User: The target is a ketosteroid isomerase-like protein from Actinomycetes: MPEAQIVFRAVDAQDLDTMTALFAADGRFIFGNQEPLVGIEAILGGNAAFFATVQGVAHRINRVFTVDATTIAETDVTYTRLDGKEVTLPTVSIWDVDAAGLITSYQVYADLGPVYAA

The starting design is a 90-residue minibinder: MSKLRKFLRKFFSKVKGYDDKLDVLRALYELHKLRKNSSDPDERELIKYYILKIILRYEHYFGPFLAPSARRSGLVGDDFDVNSPNDNLN

Backbone model:
Amino acid sequence: MPEAQIVFRAVDAQDLDTMTALFAADGRFIFGNQEPLVGIEAILGGNAAFFATVQGVAHRINRVFTVDATTIAETDVTYTRLDGKEVTLPTVSIWDVDAAGLITSYQVYADLGPVYAA
Amino acid sequence: MSKLRKFLRKFFSKVKGYDDKLDVLRALYELHKLRKNSSDPDERELIKYYILKIILRYEHYFGPFLAPSARRSGLVGDDFDVNSPNDNLN
């Protein structure tokens, strides 16, 4: 079971290798309203695309709940946009793991409008 | 830097993304790795330029949000030619 602190430190470091090691081979990653990224190669590429469009991401964990194989993490996430503006958003990340502790489903719920605003 | 520039032009020209979203995603991951492994700020900026160029060329895969963010980078302008393999960085 990946701990939320480990997950978000990897994301904040933009460490795709560590992030990939957390996922099952056929895992799914859904970010906001985007179409699901399915499988390791799609997850890596989709996240690489996102990381290229921000200067940085910083998670602050507010609450974490674990129910069976599901983790629910409530965070405040600060995005540093490429124009230098910072945007802090309330975000919920939910992931399920398999018997080996690998993530099979990862979904981020957030209103990402302010990250994209002009 | 000359070596990297030649590599990136060639790499960009080989991306076959029109009907192959996975080829685009693989390319972005490879460039991300290349950038993470470089300690030279000029190299990192050049690689980022090509990452953003790929995102913009194939923006139909990334929904309505990544392209506006890429355009805010200051590395690409509105009249920027996404089909050219060349960069315009100094």

Where does it sit on the target?

Reply: Binder helices 2 and 3 cover a helical surface rich in small side chains, including target A42, G45, A48, A49 and A52, with acidic D17 and E41 alongside. Binder helix 4 reaches target T53 and Y116. All structures and binding effects here are computed, and would need experiments to confirm them.

User: Call the best design so far the template. What does the first step, binder substitution I55L, do to it?

Reply: I55L is predicted to impair binding. In helix 3, I55 rests against target A49, while the leucine variant has no reliable pose. The side chains are the same size, so isoleucine's shape probably matters.

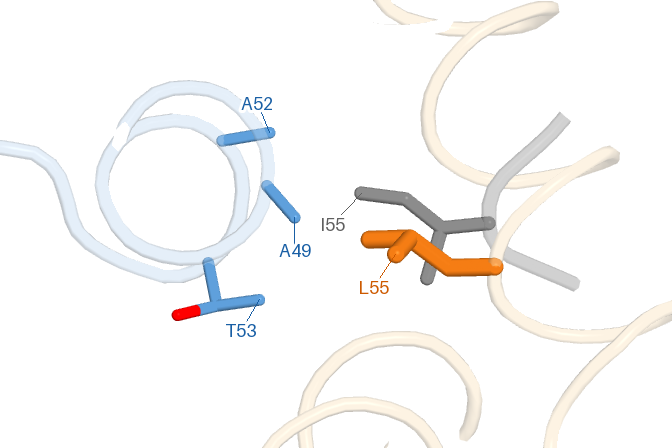
I55L with the old side chain in gray, the new one in orange, and target A49, A52 and T53 in blue. Only one of the repeated predictions is pictured each time, with dashes for its possible hydrogen bonds; the discussion ignores those that don't recur across predictions.

User: What about F65V?

Reply: Predicted affinity falls sharply. The F65 ring, in helix 4, lies against target Q34 and Y116. The variant cannot be placed with confidence, but valine is plausibly too short to reach those partners.

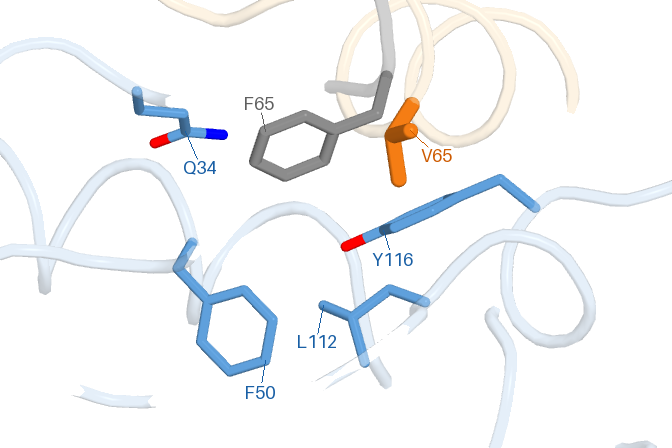
F65V with target Q34, F50, L112 and Y116.

User: And A70F, in the same helix?

Reply: A70F is expected to hurt a great deal. Alanine only grazes target T53, and with phenylalanine the binder's position becomes uncertain. A light contact need not mean spare room, and the ring may crowd its surroundings.

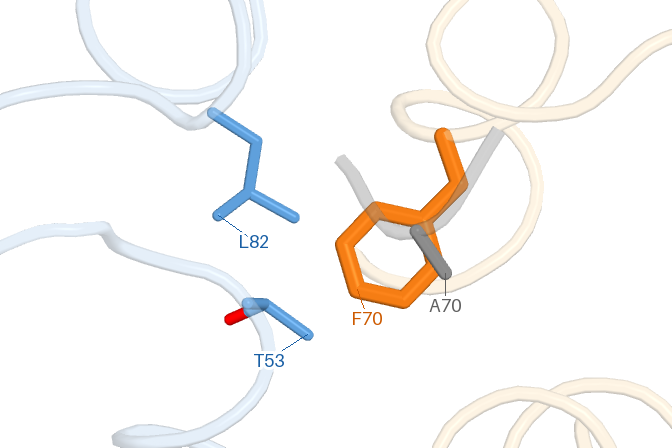
A70F, with the variant laid onto the earlier design's pose, beside target T53 and L82.

User: How does H32L fare?

Reply: Predicted binding is essentially unchanged, so the template keeps H32. Both side chains pack from helix 2 against target L16 and A48, suggesting that either can cover this nonpolar patch. Elsewhere, binder S69 gains contact with target Y116, and binder R72 loses its hydrogen bond to the backbone of target A117.

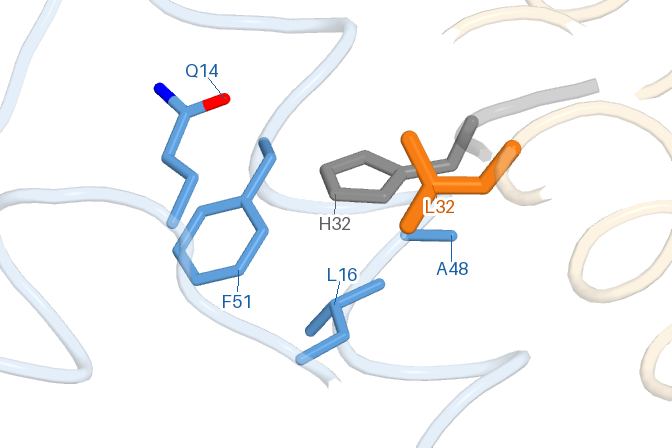
H32L with target Q14, L16, A48 and F51.

User: What happens with K36L?

Reply: Computed binding goes down. K36, in helix 2, hydrogen-bonds to the backbone of target A13. A leucine side chain has no donor for such a bond, a likely cost, although the variant's modelled contacts are too uncertain to read.

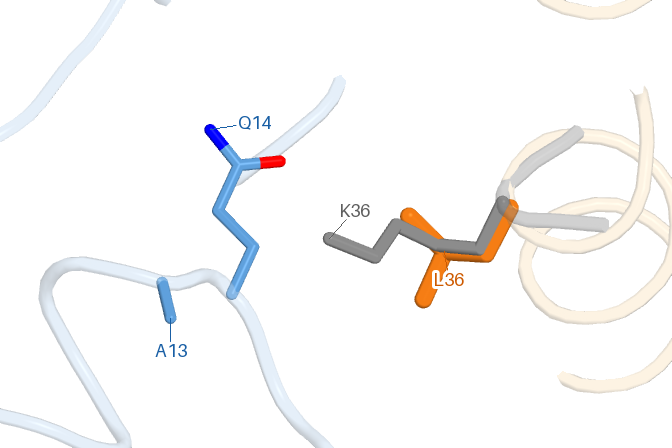
K36L with target A13 and Q14.

User: What does L22I do?

Reply: It is predicted to impair binding. L22, in helix 2, nestles against target E41 and A42, and no dependable arrangement emerges for isoleucine. Branching closer to the backbone may spoil the fit, even though the side chain stays hydrophobic.

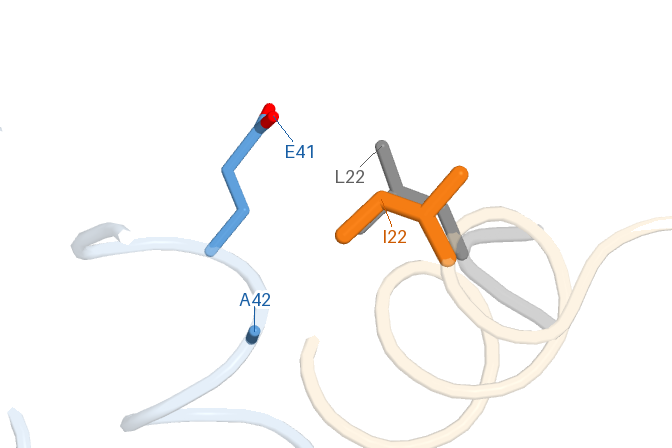
L22I with target E41 and A42.

User: And L28Y?

Reply: Predicted binding is greatly reduced. L28, in helix 2, skims target G45, A48 and A49. Such small residues let helices approach closely, so tyrosine may be too bulky for the gap. The variant has no trustworthy pose to confirm that.

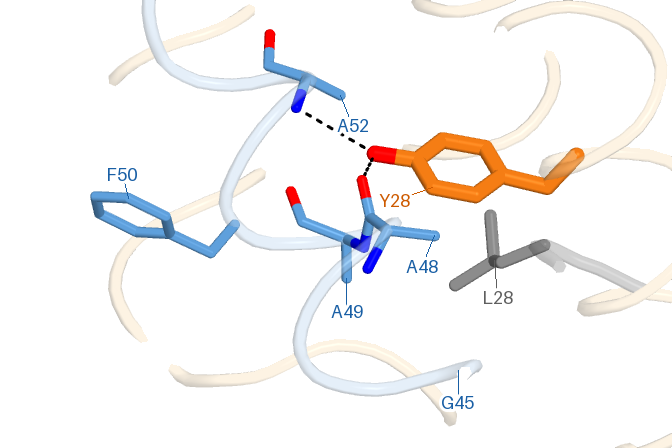
L28Y with target G45, A48, A49, F50 and A52.

User: How about Y29V?

Reply: Predicted affinity falls. From helix 2, Y29 both packs against target L16 and L44 and hydrogen-bonds to target D17. Where valine would sit is unclear, but it lacks both ring and hydroxyl, and either loss could matter.

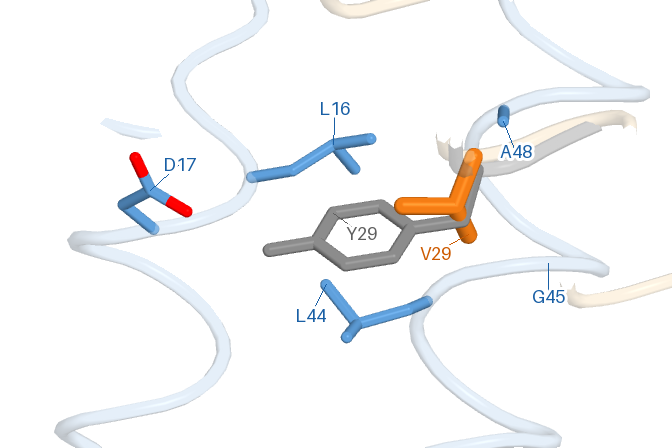
Y29V with target L16, D17, L44, G45 and A48.

User: What is the effect of R26N?

Reply: This substitution is expected to hurt. R26, also in helix 2, lies along target E41 and forms a salt bridge with it. Asparagine is shorter and neutral, so it presumably cannot replace that pairing, though the variant's placement is unresolved.

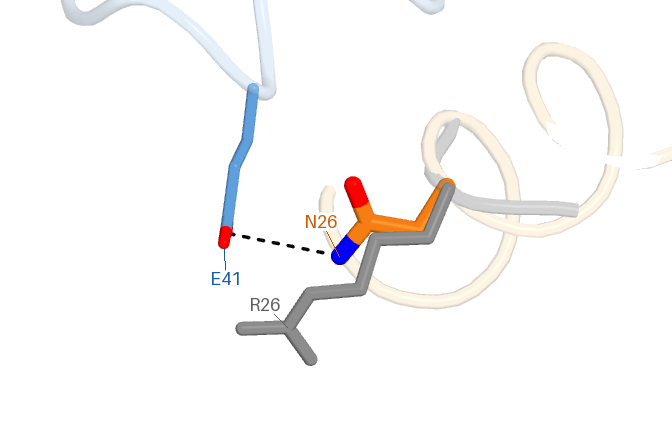
R26N with target E41.

User: Back at binder position 29, what does Y29I give?

Reply: Computed binding goes down relative to the template, with no convincing pose. Isoleucine is larger than valine, yet still cannot bond to target D17 or offer a flat ring to target L16 and L44. Together, these steps suggest that hydrophobicity alone is insufficient here.

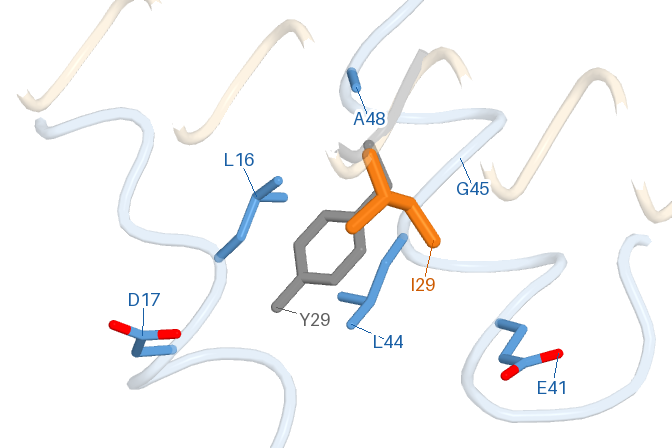
Y29I with target residues including L16, D17 and L44.

User: And K33H?

Reply: Predicted affinity falls steeply. K33, in helix 2, has no persistent contact with the target, and the histidine variant cannot be reliably positioned. The contacts do not explain this result.

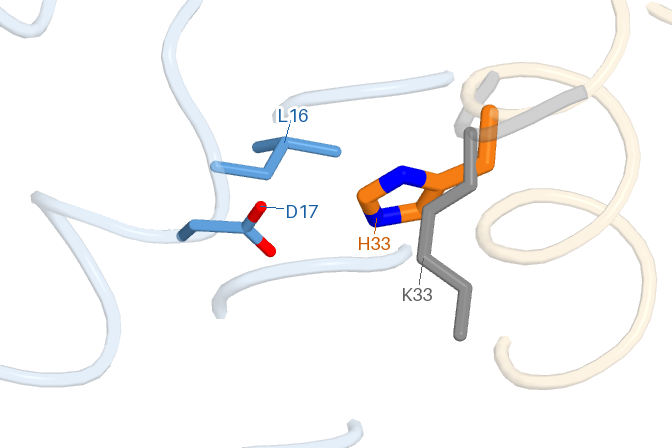
K33H with target L16 and D17.

User: What about R26Y?

Reply: R26Y is predicted to impair binding severely. Arginine's packing and salt bridge with target E41 give way to an uncertain pose. Since small asparagine and large tyrosine both fall short, a positive charge on a long, flexible side chain seems to be what suits this spot.

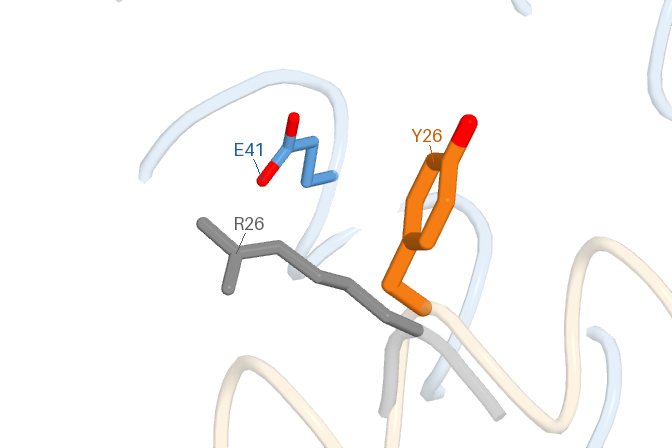
R26Y with target E41.

User: How does F62Y compare?

Reply: Predicted binding stays about level, and the starting design remains the template. F62, in a binder loop, touches target A49, whereas tyrosine has no lasting partner. Binder R35 gains a hydrogen bond to target Q14, and binder K48 gains packing with target A52 and a bond to the backbone of target V54. Meanwhile, binder F65, L66 and S69 lose packing with target Y116, F50 and T53, respectively. These shifts may cancel out.

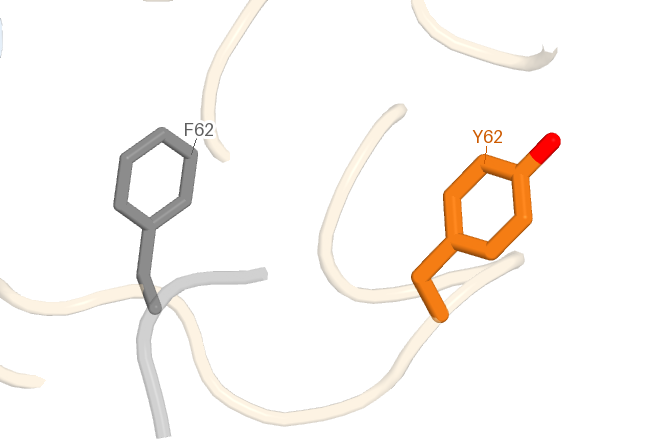
F62Y, with the old binder laid onto the new pose and no target residue near enough to draw.

User: What does P68A do?

Reply: Predicted affinity rises sharply, and this variant becomes the template. Proline and alanine alike only brush target Y116, but neighbouring binder S69 now packs against it. That contact also appears with H32L without a net benefit, so it is unlikely to be the whole explanation. Position 68 lies in helix 4, and alanine restores the backbone NH that proline lacks, which may let the helix settle better against the target.

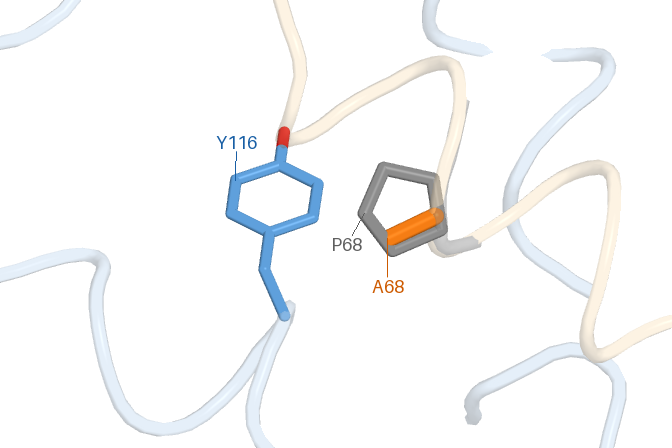
P68A with target Y116.

User: With A68 carried forward, what about L22T?

Reply: Computed binding goes down a long way, so the template keeps L22. Where leucine packs against target E41 and A42, threonine makes only glancing contact with E41. Binder R26 also loses its packing on that glutamate. Threonine and isoleucine both branch next to the backbone, so both results point to a preference for leucine's shape, with threonine's smaller size and polarity perhaps adding to the cost.

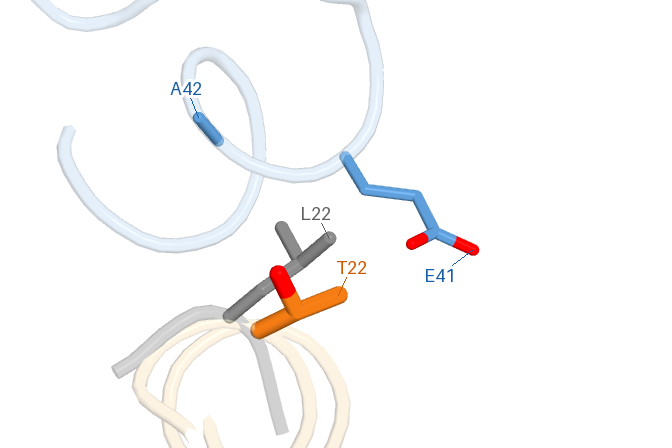
L22T with target E41 and A42.

User: And S69A on the same template?

Reply: S69A is predicted to improve binding and joins P68A in the template. Like serine, alanine sits against target T53 and Y116. Binder F65 gains packing with target L112 and G113, while binder S73 loses contact with target L82. Alanine favors helices and has no hydroxyl needing a partner, which may help seat helix 4.

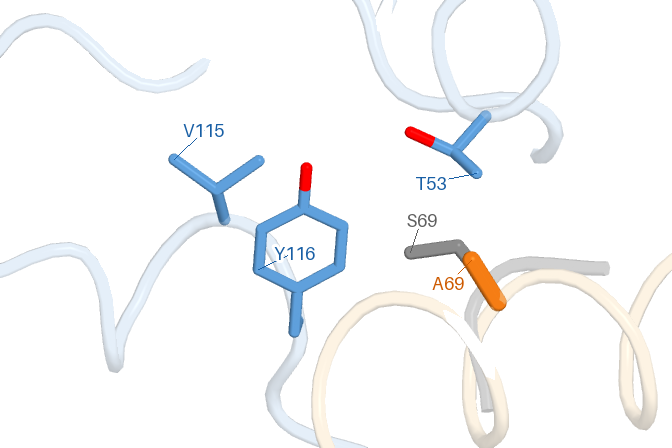
S69A with target T53, V115 and Y116.

User: Which design ranks best overall?

Reply: The one carrying P68A and S69A, whose predicted binding is greatly improved over the start: MSKLRKFLRKFFSKVKGYDDKLDVLRALYELHKLRKNSSDPDERELIKYYILKIILRYEHYFGPFLAAAARRSGLVGDDFDVNSPNDNLN

Its interface is modelled with confidence and also includes a salt bridge between binder K21 and target E35.

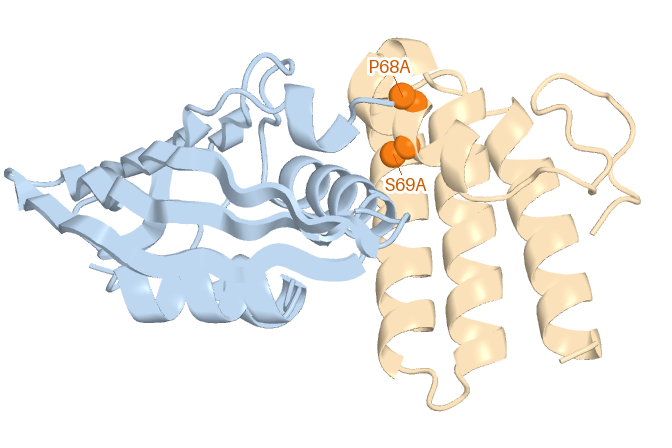
The whole final complex, with the target pale blue, the binder pale orange, and the P68A and S69A side chains as orange spheres.

User: So what does this target want from a binder?

Reply: The predictions favor closely fitted nonpolar side chains over its alanine- and glycine-rich helical face. Binder L22, L25, L28, I51, L52, I55 and L66 supply these, and shape appears to count, with leucine preferred at 22 and isoleucine at 55. For the acidic residues alongside, they favor binder R26 against target E41, and binder Y29 bonding to target D17 while covering L16 and L44.

Near target Y116, the preferred binder helix has aromatic F65 and small, helix-forming alanines at 68 and 69. Leucine at binder position 32 and tyrosine at 62 are tolerated without clear gain. The predictions argue against bulky rings at binder positions 28 and 70, proline at 68, valine at 65, trading R26 for a neutral residue or Y29 for an aliphatic one, and the substitutions K33H and K36L.